# Nanobody mutations against a TNT domain-containing protein

The target is a TNT domain-containing protein from Pseudonocardiaceae.

Target sequence: MELEPGTEIDRFGEDDGNLVYAVGTPFSERSLVPEWVERPYHAYRVRQPVQVLTGAAIPWFEQPGGGTAYLLPDAIGELVALGRLVEISGRDRPRG

Starting nanobody, numbered sequentially along the chain: EVQLVESGGGLVQAGGSLRLSCVASGIPIRDLPMAWYRQPPGNERDWVATIIGDYLEYADSVKGRFTVSRDNAKNTLYLQMNSLEPEDTATYYCWDGFFSIWGQGTLVTVSS

Predicted starting complex, target first:
Amino acid sequence: MELEPGTEIDRFGEDDGNLVYAVGTPFSERSLVPEWVERPYHAYRVRQPVQVLTGAAIPWFEQPGGGTAYLLPDAIGELVALGRLVEISGRDRPRG
Amino acid sequence: EVQLVESGGGLVQAGGSLRLSCVASGIPIRDLPMAWYRQPPGNERDWVATIIGDYLEYADSVKGRFTVSRDNAKNTLYLQMNSLEPEDTATYYCWDGFFSIWGQGTLVTVSS
Repeated sequence: MELEPGTEIDRFGEDDGNLVYAVGTPFSERSLVPEWVERPYHAYRVRQPVQVLTGAAIPWFEQPGGGTAYLLPDAIGELVALGRLVEISGRDRPRG
Repeated sequence: EVQLVESGGGLVQAGGSLRLSCVASGIPIRDLPMAWYRQPPGNERDWVATIIGDYLEYADSVKGRFTVSRDNAKNTLYLQMNSLEPEDTATYYCWDGFFSIWGQGTLVTVSS
């Protein structure tokens, strides 16, 4: 699928990865390693269309999953450098 | 389309080593939750190891003998198997824990 400009996504972790979620997805719906809730939280906005693979996070680590996840074609930092994404501020890390 | 292709299986003597590869195409794997499973002849598929980012987890039966690693430049997941035992004989599969995609498997036979 294609993420349209203006779409907002987020991540617990640094910009060297390519797995992101629809902004505001509760942590428990992401099926991530539980300790990763302590990682820096970052949000991004799509500036130019980005082709992604999408799916629902499977249940893992005794967590329900089900959050909408996107696999980016490159690391977040590369997409930001190319102007495809921009980091945004003022988003609260989701509770859950 | 996303595909996973395992290779590196073969016949090895007990105590020996093999390195299996799982080459992914269609998506960068750098953050993809992935796992290795194995299916011994006539048995069900058993979990072997999981990698999520830099998090690694191993089944008790392989701890200390098997190591998972990832090469993002080659978009490849590895399973280094040391101190192999006849009980490790199985078809080994890599699995994408996000889309539930399986590879075709690669056969490892450990002779005594």

All structures and effects on binding described here are computed predictions, not measurements.

## Round 1: F98H

The starting nanobody is the first template. Its CDR3 residue F98 lies against target strand residues L19, G55, A69 and L71. With F98H, predicted affinity improves over the template.

The pose shifts, and H98 contacts target L19, Y21, A57 and A69. It hydrogen-bonds to target Y21 and the backbone of target R30, and pairs backbone to backbone with A56. A ring that also offers polar atoms probably suits this site, although the shift changes other contacts too. F98H is carried forward.

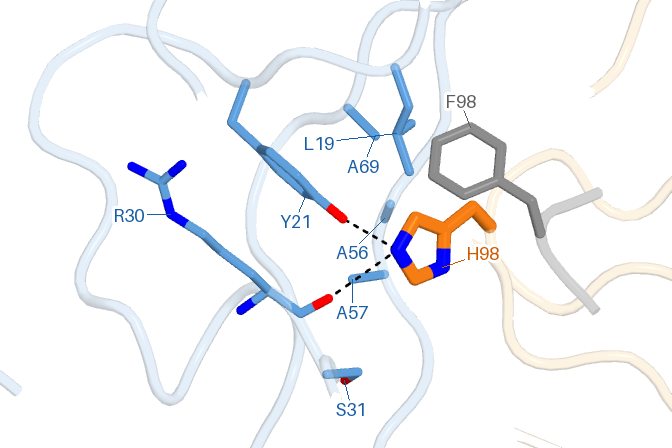
F98H near target L19, Y21, R30 and A56, with the old side chain gray, the new one orange and target residues blue. Only one of the repeated predictions is pictured each time, with dashes for its possible hydrogen bonds; a bond that most other predictions lack is treated as absent in the text.

## Round 2: G97D

Binder G97, in CDR3, forms a backbone hydrogen bond with target loop residue I58. In the G97D variant, the binder's predicted hold on the target is essentially unchanged.

D97 keeps that bond and rests against I58, but its carboxylate finds no partner. The useful interaction here seems to belong to the main chain. The template keeps G97.

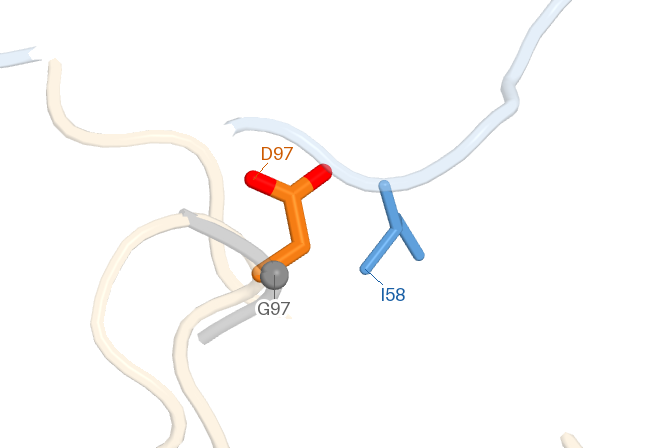
G97D beside target I58.

## Round 3: P28Q

Binder P28, in CDR1, rests against target loop residue N18. In the presence of P28Q, predicted binding appears enhanced.

Q28 forms a backbone hydrogen bond with target N18 and also bonds to D74 and the backbone of P73. Binder R30 gains contact with target G17 and N18. Unlike proline, glutamine has hydrogen-bond donors, which plausibly suit these polar loops. P28Q joins the template.

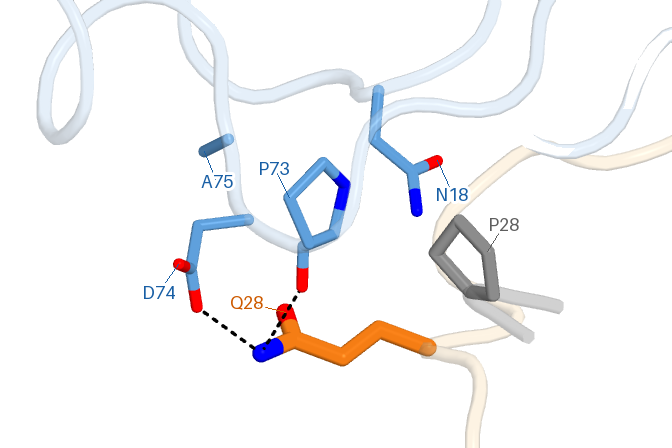
P28Q near target N18, P73, D74 and A75, with the old binder laid onto the new pose.

## Round 4: I27W

Binder I27, in CDR1, touches target strand residues L53 and L71. The predicted effect of I27W is that binding gets neither stronger nor weaker.

W27 meets the same leucines, while binder Q28 loses its bond to the target P73 backbone. The larger ring reaches no new partner, so isoleucine appears sufficient for this hydrophobic patch. I27 stays.

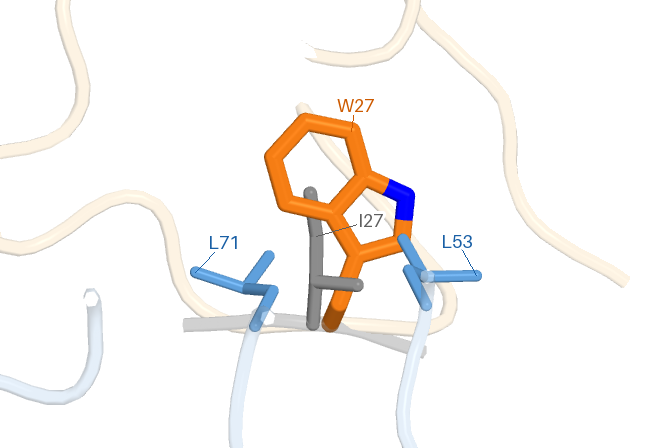
I27W against target L53 and L71.

## Round 5: G53D

Binder G53, in CDR2, only grazes target helix residue W36. The G53D form is predicted to grip the target about as tightly as the template.

D53 leans on W36 and forms a salt bridge with target R39. Meanwhile, binder D31 loses contact with W36, and binder I52 with target V33. These changes may offset one another, and the mutation is not adopted.

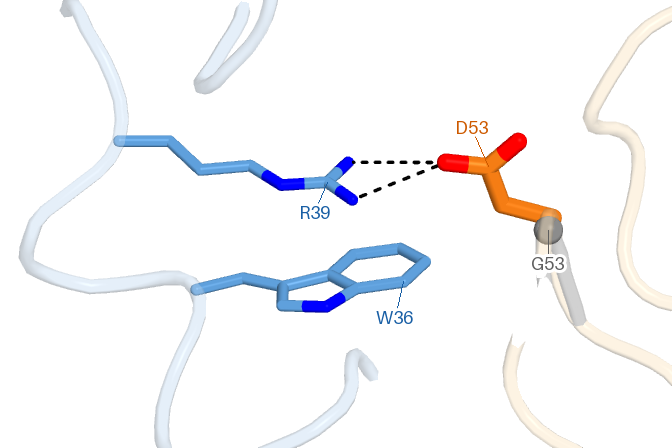
G53D near target W36 and R39.

## Round 6: H98F

H98F restores the original CDR3 residue. Binder H98 currently contacts target L19, Y21 and A57, and hydrogen-bonds to Y21 and the backbones of target R30 and A56. Predicted affinity with H98F is diminished versus the template.

F98 touches only target L19 and A69 and makes none of those bonds. New bonds from binder D31 to the target N18 and L19 backbones apparently do not compensate. This agrees with round 1 in suggesting that the ring's polarity matters. H98 stays.

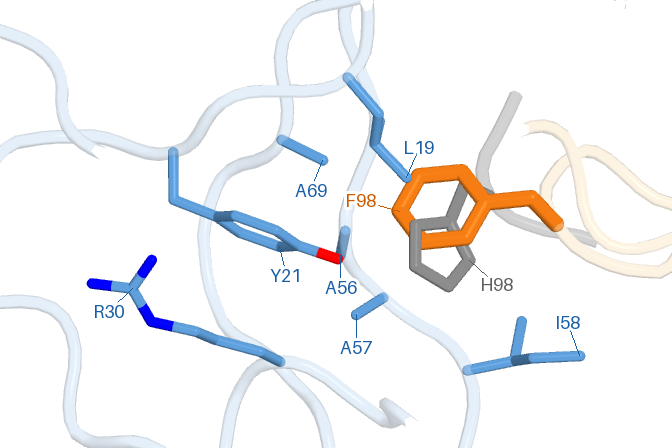
H98F near target L19, Y21, R30, A56 and A69.

## Round 7: R30K

Binder R30, in CDR1, lies along target G17, N18 and A75, bonds to the D16 backbone and forms a salt bridge with helix residue E78. In the R30K variant, the modelled hold on the target is weaker.

K30 loses these contacts and sits near the like charge of target R11. Binder Q28 also loses its bonds to target N18 and P73. Positive charge alone seems insufficient without arginine's reach and branched hydrogen-bonding group. R30 is retained.

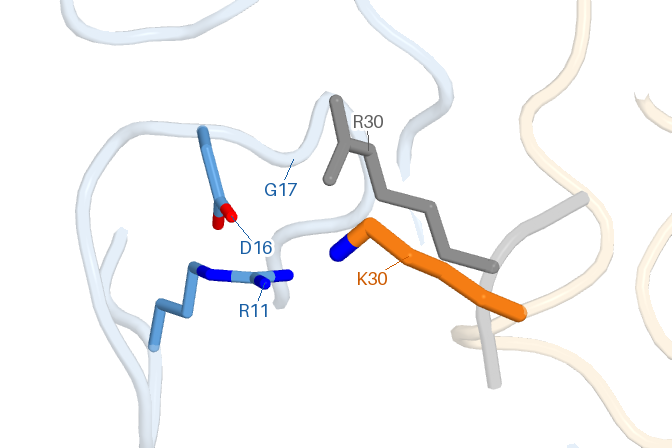
R30K near target R11, D16 and G17, with the old binder laid onto the new pose.

## Round 8: I52A

Binder I52, in CDR2, contacts target V33, W36, W60 and F61. In the presence of I52A, binding appears enhanced in the prediction.

A52 touches only W36, but binder P33 and T50 now reach target F61, and binder W95 reaches target W60. Binder H98 loses its backbone bond with target A56. Removing bulk may let the neighboring binder residues settle against the target's aromatic loop. I52A enters the template.

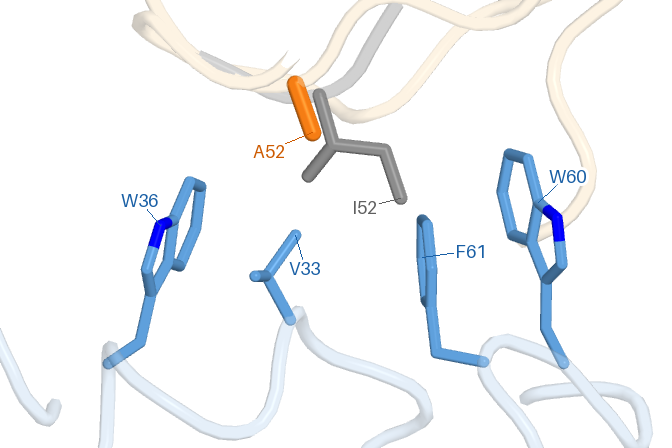
I52A near target V33, W36, W60 and F61.

## Round 9: F99I

Binder F99, in CDR3, covers a strand surface formed by target L19, L53, T54, G55, A69, Y70 and L71. The expected effect of F99I is that binding gets weaker.

I99 reaches only L53, T54 and L71, and binder H98 loses contact with target S31. Isoleucine is hydrophobic but probably cannot cover this broad surface as a flat ring does. The template keeps F99.

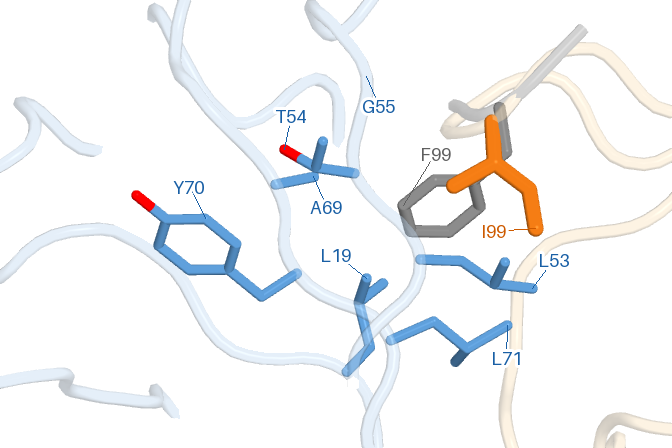
F99I over target L19, L53, T54, G55, A69, Y70 and L71.

## Round 10: R30S

This mutation replaces the binder arginine that links the target's D16–N18 loop with A75 and E78. The R30S form is predicted to grip the target less tightly.

The pose shifts, leaving S30 with only marginal contact to target W36. Binder Q28 exchanges its bonds to target N18 and D74 for one to the D16 backbone. Like lysine, serine seems unable to hold this part of CDR1 in place. R30 stays.

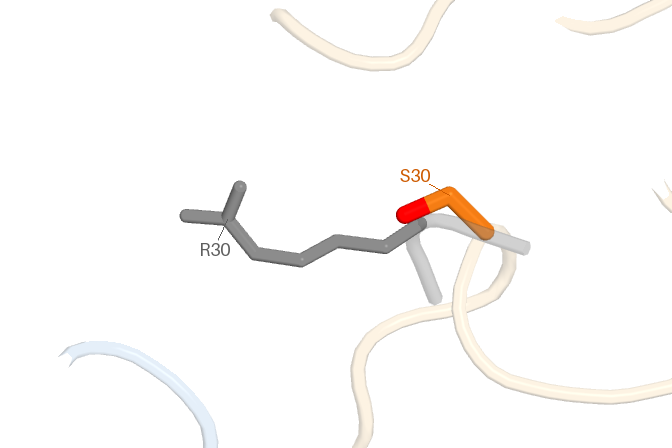
R30S with the old binder laid onto the new pose and no target residue close enough to draw.

## Round 11: F99L

F99L places leucine where the binder's ring spans the target strands from L19 to L53 and L71. Predicted affinity falls far below that of the template.

L99 touches only target L53 and L71, and binder H98 again parts from target S31. Coverage is smaller still than with isoleucine, consistent with a need for a broad aromatic face. The mutation is discarded.

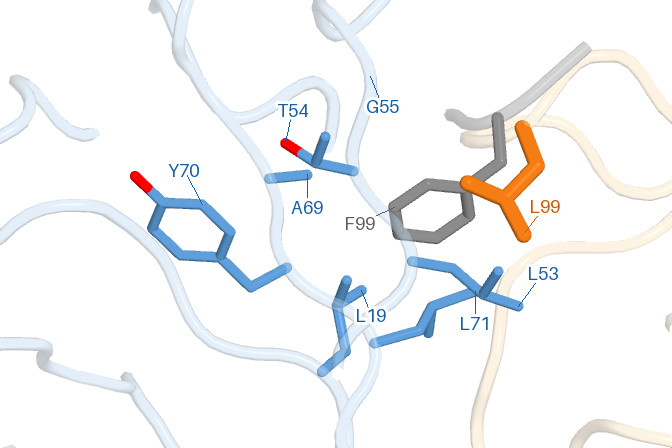
F99L over target L19, L53, T54, G55, A69, Y70 and L71.

## Round 12: I27W

I27W returns on a template that now includes I52A, with binder I27 still against target L53 and L71. In this variant, the computed hold on the target is about the same.

W27 contacts the same leucines, and nothing else changes. Extra bulk again appears tolerated but unrewarded, and I27 remains.

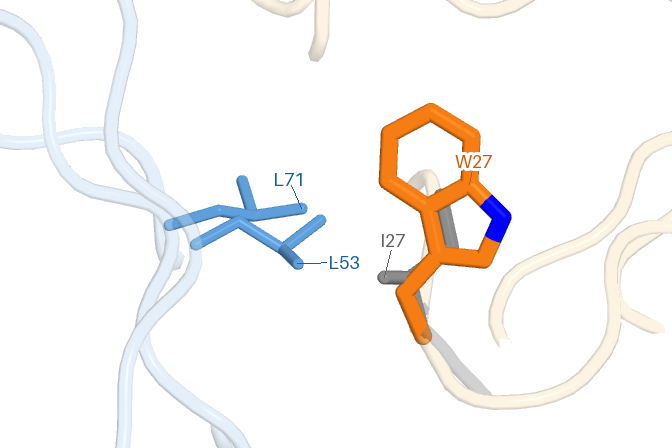
I27W beside target L53 and L71.

## Round 13: P33L

Binder P33, in CDR1, sits against target loop residues W60 and F61. In the presence of P33L, predicted binding appears greatly diminished.

L33 keeps W60 but exchanges F61 for I58. Further along CDR1, binder I27 leaves target L53, and Q28 loses its bonds to target N18 and D74. These distant losses suggest that proline both fits the aromatic rings and shapes the binder loop. P33 is kept.

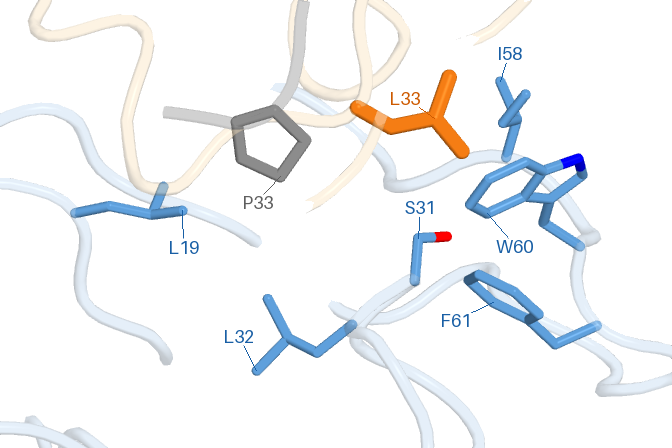
P33L near target I58, W60 and F61.

## Round 14: D31L

Binder D31, in CDR1, forms salt bridges with target R11 and R39 and touches W36. The predicted effect of D31L is that binding gets weaker.

L31 only brushes target R11, D16, G17 and W36. A nonpolar side chain cannot pair with the arginines and gains little packing in return, which probably explains the decline. D31 stays.

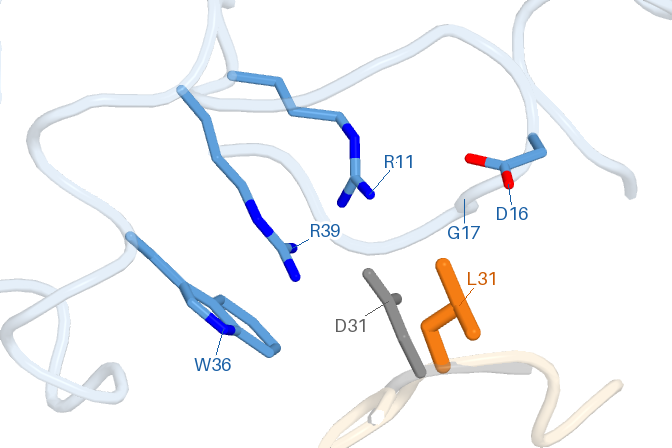
D31L near target R11, D16, G17, W36 and R39.

## Round 15: G53D

G53D is now tested next to A52, with binder G53 still at the very edge of target W36. This form is modelled to grip the target about as tightly as the template.

D53 again contacts W36 and bridges to target R39, this time with no losses elsewhere, so the trade-off in round 5 cannot be the whole explanation. The contacts do not show why the bridge adds nothing. G53 remains.

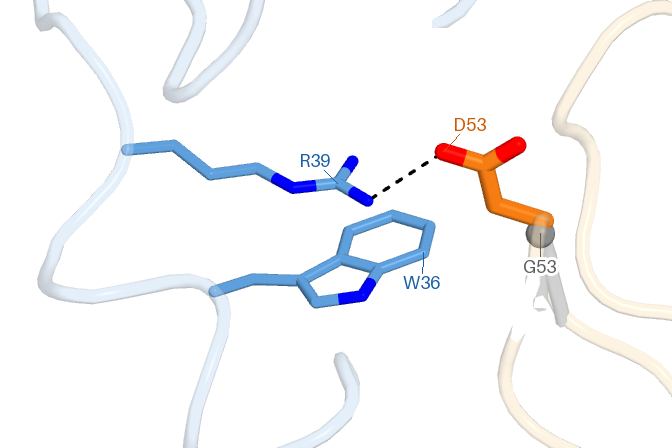
G53D beside target W36 and R39.

## Round 16: D31R

D31R reverses the charge of the binder residue that pairs with target R11 and R39. Predicted affinity is sharply diminished versus the template.

R31 forms a salt bridge with target D16 but lies close to both arginines, and binder R30 loses its contacts with target D16 and G17. Repulsion plausibly explains why reversing the charge costs more than removing it with leucine. The template keeps D31.

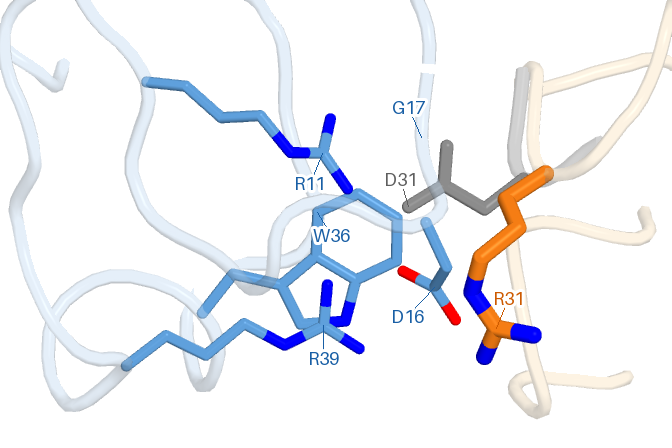
D31R near target R11, D16 and R39.

## Round 17: F99E

F99E puts a carboxylate in place of the binder ring that lies on target L19, L53, A69, L71 and their neighbors. In this variant, the predicted hold on the target is much weaker.

The binder cannot be placed reliably, so no new contacts can be described. Losing the ring and bringing a charge to a largely nonpolar surface are both likely to be costly. F99 stays.

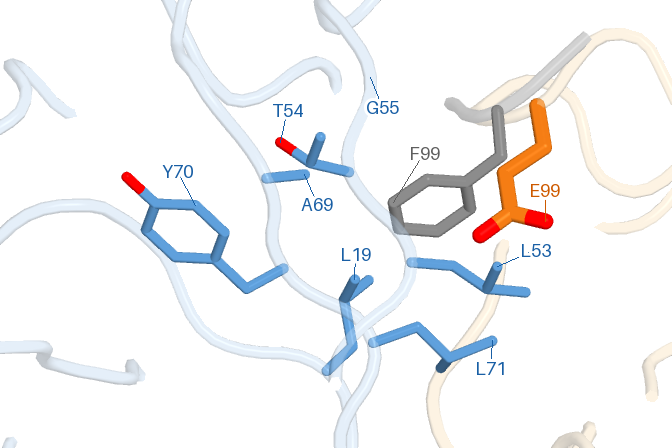
F99E with target L19, L53, T54, G55, A69, Y70 and L71.

## Round 18: Q28I

Binder Q28 hydrogen-bonds to target N18, D74 and the P73 backbone. In the presence of Q28I, predicted binding appears strongly diminished.

I28 rests against target N18 and A75 without those bonds, and binder R30 loses contact with target G17 and N18. Together with the original proline, this suggests that nonpolar contact is a poor substitute for hydrogen bonding here. Q28 is retained.

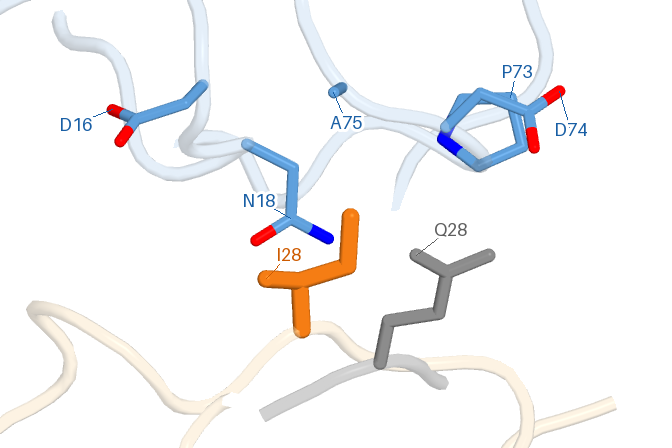
Q28I near target N18, P73, D74 and A75.

## Final design

The best design overall is P28Q+I52A+F98H. It is predicted to bind far better than the starting nanobody, and its modelled interface is moderately confident.

Final sequence: EVQLVESGGGLVQAGGSLRLSCVASGIQIRDLPMAWYRQPPGNERDWVATIAGDYLEYADSVKGRFTVSRDNAKNTLYLQMNSLEPEDTATYYCWDGHFSIWGQGTLVTVSS

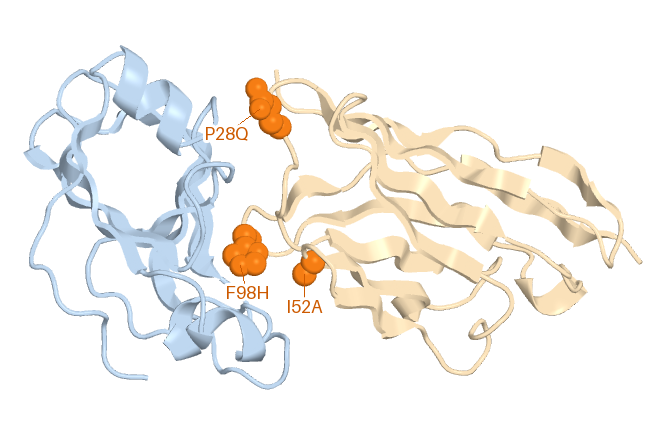
The final complex, with the target pale blue, the binder pale orange and side chains that differ from the start as orange spheres.

## What the target wants from a binder

In CDR3, the predictions favor phenylalanine at binder position 99, spread over the target strands around L19, L53 and L71. Aliphatic or acidic replacements fare worse. Position 98 favors histidine over phenylalanine, with hydrogen bonds to target Y21 and the backbones of target R30 and S31.

In CDR1, they favor specific polar partners: glutamine at 28 for target N18, P73 and D74, arginine at 30 for target D16 and E78, and aspartate at 31 for target R11 and R39. Around target W36, W60 and F61, they favor compact side chains, with proline at binder position 33 and alanine at 52.

The changes to avoid are nonpolar residues at binder positions 28 and 31, positive charge at 31, lysine or serine at 30, and leucine at 33. Tryptophan at 27 and aspartate at 53 or 97 are tolerated but bring no predicted gain.